How does a small protein hold on to a surface made of several kinds of chemistry? This site on a bacterial metallopeptidase family protein combines the edge of a β-strand, a helix with both charged and greasy side chains, and mixed loops. A binder has to cover the nonpolar parts while compensating any polar group it takes out of water.

Target sequence: MVVLSRSEFELFVEQALADLPTEILQHMDNVVITISEWPSARELKRARVVHPRQLFGLYEGIPLTKRRANYNLVTPDRIILYRGPLQAAHRTLPALREQIRRTVVHEIAHHFGISEARIRELGY

Starting minibinder, 85 residues: QELEFLMKGGIMVASGTPEQAVLAYKLVQALRRAARKISPEAARELENILKGPGPITLEDLRRFASKNPELMKIYEEFVKEIKAQ

Folding the sequences together gives this model.
Amino acid sequence: MVVLSRSEFELFVEQALADLPTEILQHMDNVVITISEWPSARELKRARVVHPRQLFGLYEGIPLTKRRANYNLVTPDRIILYRGPLQAAHRTLPALREQIRRTVVHEIAHHFGISEARIRELGY
Amino acid sequence: QELEFLMKGGIMVASGTPEQAVLAYKLVQALRRAARKISPEAARELENILKGPGPITLEDLRRFASKNPELMKIYEEFVKEIKAQ
Repeated sequence: MVVLSRSEFELFVEQALADLPTEILQHMDNVVITISEWPSARELKRARVVHPRQLFGLYEGIPLTKRRANYNLVTPDRIILYRGPLQAAHRTLPALREQIRRTVVHEIAHHFGISEARIRELGY
Repeated sequence: QELEFLMKGGIMVASGTPEQAVLAYKLVQALRRAARKISPEAARELENILKGPGPITLEDLRRFASKNPELMKIYEEFVKEIKAQ
């Protein structure tokens, strides 16, 4: 089992995402990656996932009613990655890296309407 | 709880709460906009900091912002809100 500290995991995530395909990266201009330890019950319900160990990530848009207008700036959407499930399910750093990349690619594809066939062509 | 973040290809990976992460994103964008208005050199300096290999802290942004009163005002306003979270 791979065990990274929170800070090590954050750096590992950034490094894993650094060379994602341009077709995916172009959709991330207004997206922030955040890290949670485990999904909440509300997040599991939204994702339609029963077992918390099976939810690796979730795309979350910011509701307009909760946005702040500082300096007339756009509020970003979030992709939440779940450190607990991700580390619990993977035995090697290469496997963890590939799951992080696949999780982000699939969340972006689902949200922005990129087909599953196209995702497979990109190697995901 | 020290807020850290990483920037790669426009992707921010942030520690802290989701609210703090959103504020960190907005701080970076506000500094970018202001730095571009100040000079090309200020804009390039900020982008070099953001492209760096390690985590970016609020202290890194403070050192950058301290070089110009307008940048420092922006920094202080956002950090006040980040700390209120």

In the starting model, the binder's second strand pairs with the target's backbone at I33. Its first strand lies against the target helix around E14, and its first helix reaches across target V32, P76 and R78. Every structure and binding outcome here is predicted, and none is measured. Each round tests a mutation on the best design so far, called the baseline.

## Round 1: M12V

For M12V, the predicted binding verdict is strongly unfavorable. Binder M12, in the second strand, rests against target V32 and makes a backbone hydrogen bond with target I33. With valine, the model cannot place the binder reliably. Valine generally suits strands, so methionine's reach or flexibility may be what is missing, but there are no new contacts to check. M12 stays.

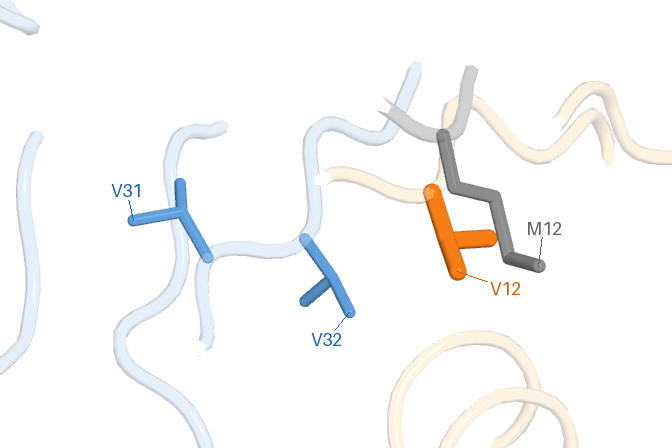
M12V beside target V31 and V32, with the old side chain in gray, the new one in orange and target residues in blue. Each close-up shows one of several predicted models, with close polar atoms joined by dashes; the text follows the consensus of the predictions, so the two can differ.

## Round 2: K8H

The model says K8H leaves the interface about as strong as before. Binder K8, in the first strand, lies against target E14 and A18. Histidine keeps those contacts and adds hydrogen bonds to E14 and the A18 backbone, while binder E19 gains a salt bridge with target R78. These polar contacts may only repay the cost of displacing water. K8 is retained.

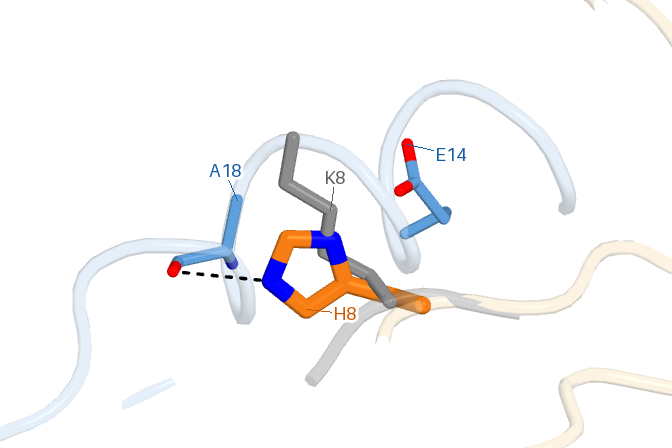
K8H on the binder, with target E14 and A18.

## Round 3: V13I

With V13I on the binder, predicted affinity roughly matches the baseline. Either side chain at this second-strand position touches target V13, E14 and I33. Binder A14 gains a backbone hydrogen bond with target I35, but other contacts slip, including binder I11 against target L25. The larger residue seems to redistribute contacts without a net benefit, and it is not kept.

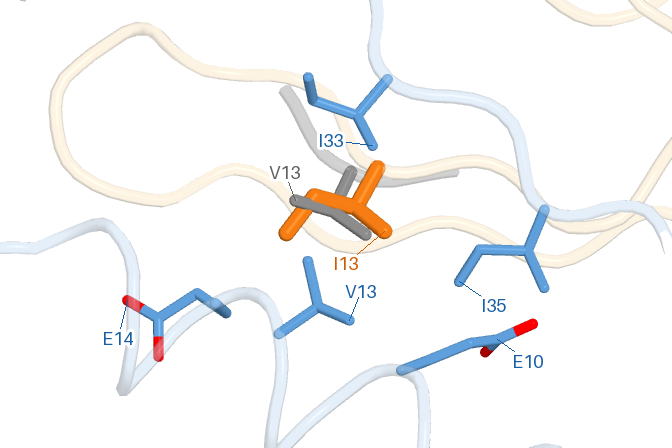
Binder V13I among target E10, V13, E14, I33 and I35.

## Round 4: E4R

According to the prediction, the E4R variant binds better than the baseline. Binder E4, in a loop near the N terminus, holds a negative charge close to target E10. Arginine turns that likely repulsion into a salt bridge, the simplest explanation for the gain. Binder E19 also pairs with target R78, and binder K26 reaches target P76. E4R joins the baseline.

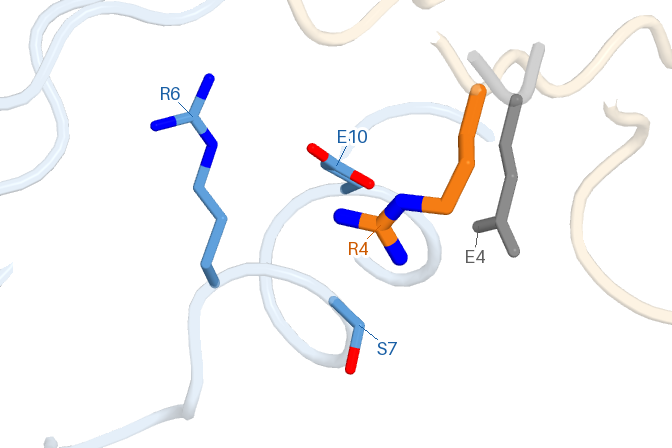
E4R near target R6, S7 and E10.

## Round 5: I56T

The computed verdict on I56T is favorable. This binder loop position trades a hydrophobic side chain for a smaller, polar one. Neither residue makes lasting contact with the target, so the contacts do not explain the gain. I56T is carried forward alongside E4R.

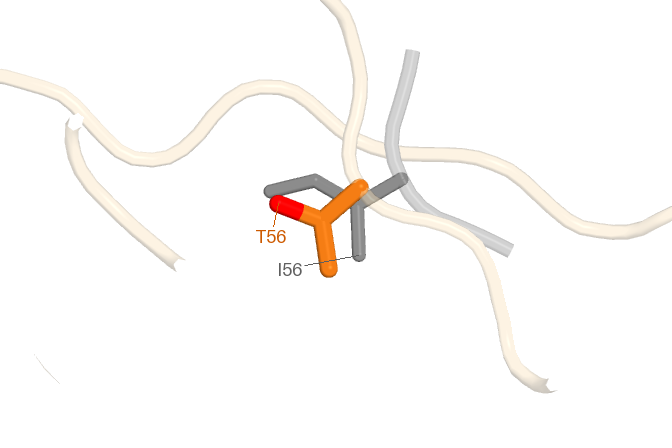
I56T, with no target residue close enough to draw.

## Round 6: K26L

In the model, K26L leaves binding essentially unchanged. Binder K26, in the first helix, touches target T75 and hydrogen bonds to it. Leucine settles against target L73 and P76 instead, and binder A30 meets target Y71. On this baseline, the new contacts may offset the lost hydrogen bond. Lysine stays.

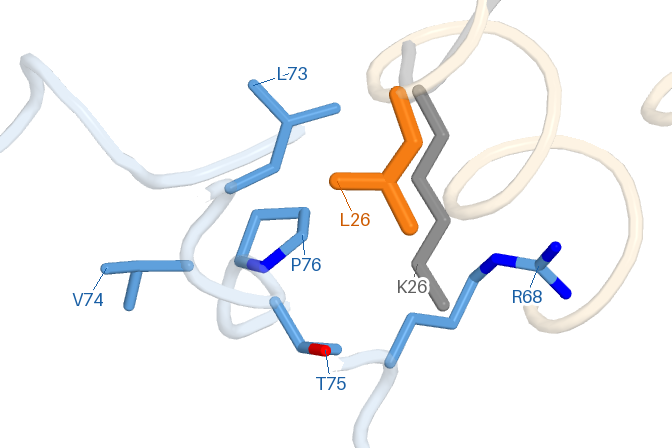
K26L with target R68, L73, V74, T75 and P76.

## Round 7: R4E

Putting R4E on the binder lowers predicted affinity relative to the baseline. The salt bridge with target E10 gives way to neighboring negative charges again, and binder Y25 loses its hydrogen bond to target N30. This reversal of round 4 supports the idea that charge matters at position 4. Arginine remains.

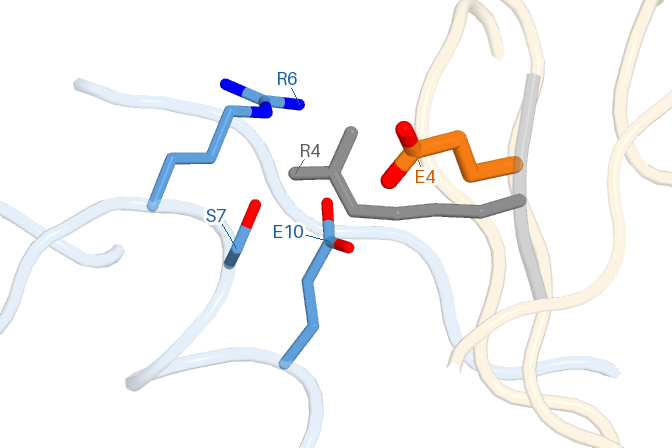
R4E near target R6, S7 and E10.

## Round 8: V22T

The V22T variant is predicted to bind much like the baseline. Binder V22, in the first helix, sits against target P76 and R78. Threonine has a similar shape and keeps the P76 contact, while its hydroxyl allows a hydrogen bond to R78. Trading some nonpolar contact for a polar one appears to break even, so V22 stays.

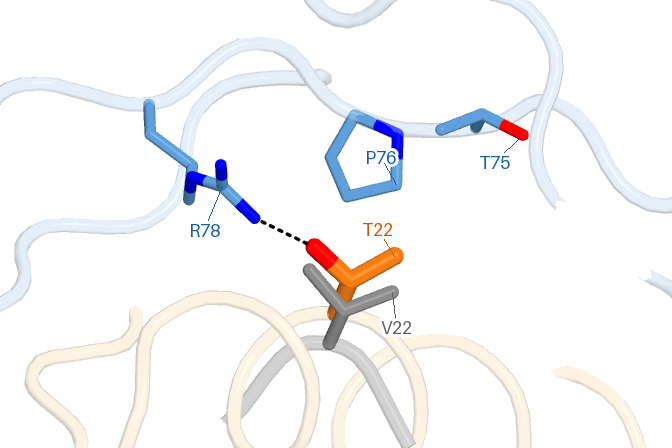
V22T beside target T75, P76 and R78.

## Round 9: L6E

For L6E, the modelled binding verdict is neutral. Binder L6, in the first strand, touches target L11 and E14. Glutamate gives up that packing and puts a like charge near E14. Meanwhile, binder K8 forms a salt bridge with E14, and binder G10 gains backbone hydrogen bonds with target N30 and V31, which may compensate. The baseline is unchanged.

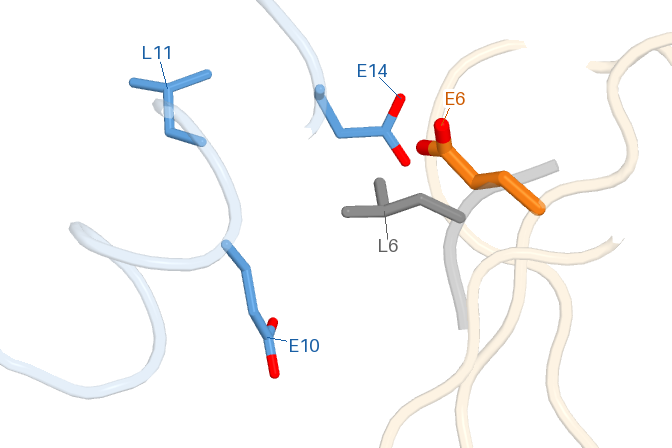
L6E with target E10, L11 and E14.

## Round 10: G10F

The model says G10F weakens the interface. Binder G10, in the loop between the strands, only grazes target M28 and D29. Phenylalanine lies against D29, an acidic partner with little to offer an aromatic ring. Glycine also permits backbone angles that other residues resist, and this turn may need them. G10 is retained.

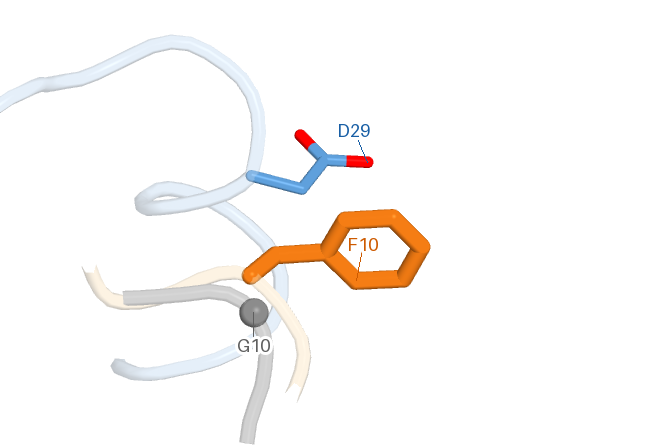
G10F next to target D29.

## Round 11: L6K

With L6K on the binder, predicted affinity rises above the baseline. Lysine loses leucine's contact with target L11 but stays against E14, where its positive charge is plausibly welcome, although no salt bridge appears. Binder I11 now touches target I33, and binder G10 makes backbone hydrogen bonds with target N30 and V31.

L6E produces those same hydrogen bonds without an overall gain, which suggests that charge helps separate the two outcomes. L6K joins E4R and I56T in the baseline.

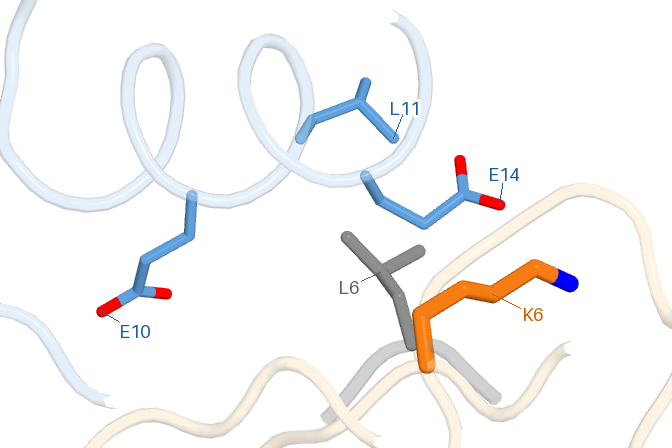
L6K with target E10, L11 and E14.

## Round 12: K26L

According to the prediction, K26L on the current baseline binds far worse. As in round 6, leucine contacts target L73 and P76 and gives up the hydrogen bond to T75. This time, binder G10 also loses its backbone bond with target N30, while binder I11 and A21 lose contact with target I33 and V32, respectively.

The two baselines differ only by L6K, so the cost of this mutation seems to depend on context. Perhaps the binder's adjusted fit relies more on the T75 anchor. K26 stays.

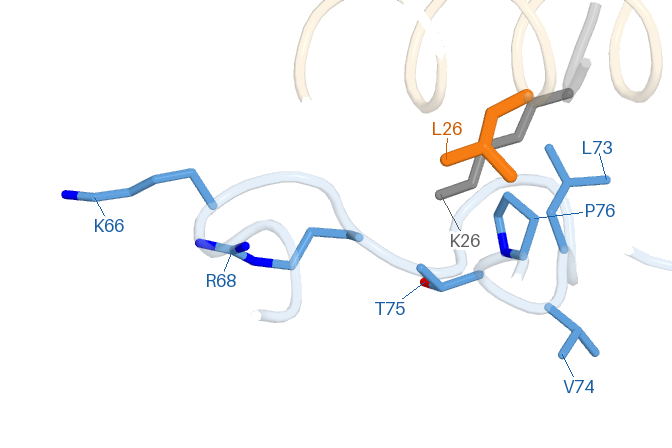
K26L among target K66, R68, L73, V74, T75 and P76.

## Round 13: G10N

The predicted verdict on G10N is strongly unfavorable. Asparagine touches target D29, but the binder loop loses glycine's backbone hydrogen bonds with target N30 and V31. Binder I11 and A21 lose packing too. Both an aromatic and a small polar replacement have now fared worse, suggesting that this turn is best without a side chain. Glycine remains.

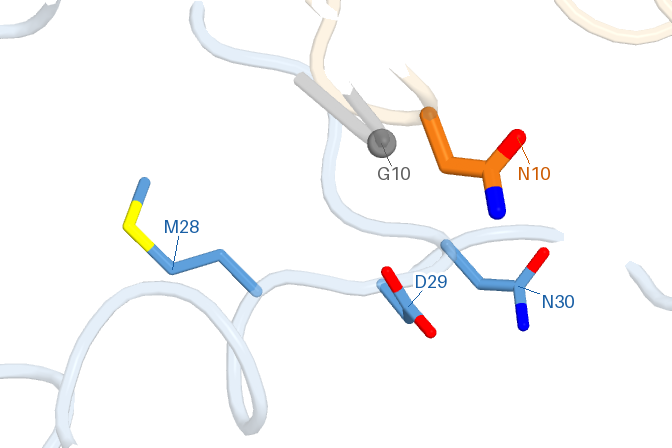
G10N beside target M28, D29 and N30.

## Round 14: A21M

The model says A21M greatly weakens the interface. Binder A21, in the first helix, fits against target V32. With methionine, no dependable bound arrangement emerges. A long side chain may crowd a space suited to a methyl group, though no new contacts are available to confirm that. A21 stays.

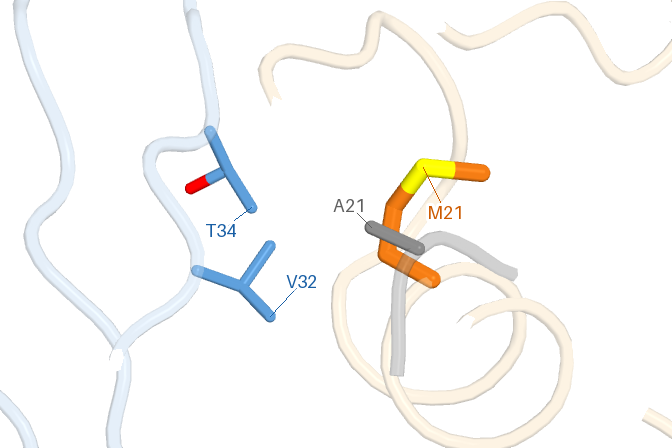
A21M with target V32 and T34.

## Round 15: E19Q

With E19Q on the binder, expected affinity is about level with the baseline. Glutamate and glutamine at this first-helix position both only brush target R78. The salt bridge seen in some earlier models is absent from this baseline, which may be why removing the charge matters so little. The mutation is not kept.

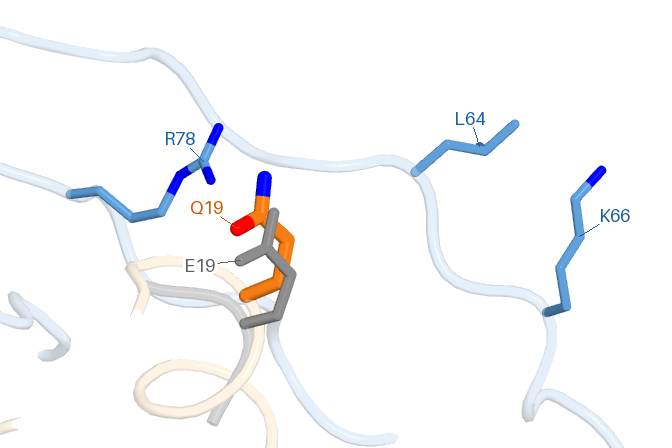
E19Q near target L64, K66 and R78.

## Round 16: R36E

The R36E variant is predicted to bind about as well as the baseline. Position 36 lies farther along the binder's first helix, and neither residue keeps a contact with the target. The charge reversal probably falls too far from the interface to matter. R36 stays.

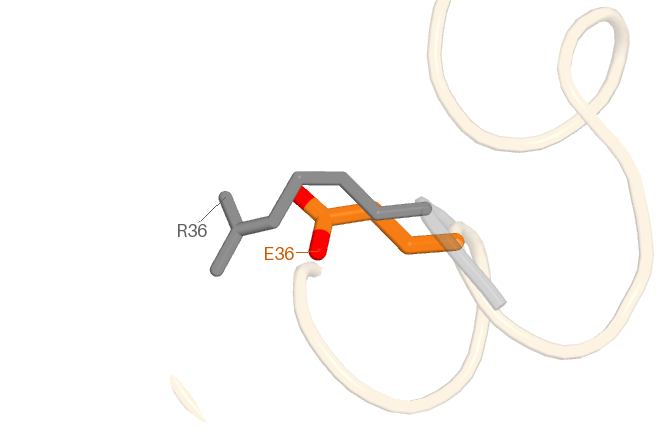
R36E, with no target residue close enough to draw.

## What this target wants

The best design is the one from round 11, carrying E4R, L6K and I56T. It is predicted to bind far better than the start, with a confidently modelled interface.

Final sequence: QELRFKMKGGIMVASGTPEQAVLAYKLVQALRRAARKISPEAARELENILKGPGPTTLEDLRRFASKNPELMKIYEEFVKEIKAQ

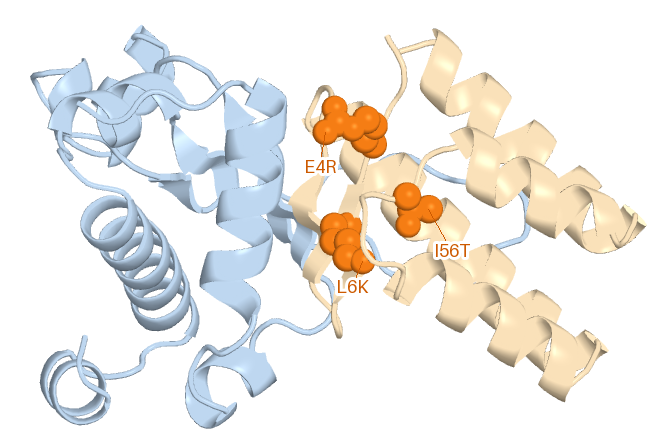
The final complex, with the target in pale blue, the binder in pale orange and the side chains changed by E4R, L6K and I56T as orange spheres.

The predictions favor a binder that pairs its backbone with target N30, V31 and I33, here through G10, M12 and A14. Nonpolar side chains surround that pairing, with binder I11 and V13 against target I33, and binder M12 and A21 against target V32. Facing the target's acidic E10 and E14, positive side chains are favored at binder positions 4 and 6.

The helices complete the modelled interface. Binder Y25 hydrogen bonds to target N30 and covers V32 and P76, binder K26 hydrogen bonds to target T75, and binder E77 and F78 meet target Y71. Of these binder positions, only 26 is tested, and it prefers lysine to leucine once K6 is present. Threonine is favored at binder position 56 for reasons the contacts do not reveal.

The predictions tolerate similar shapes at binder positions 13 and 22, and charge changes at 19 and 36. They argue against an acid at 4, a side chain at 10, valine in place of M12, and a long residue in place of A21.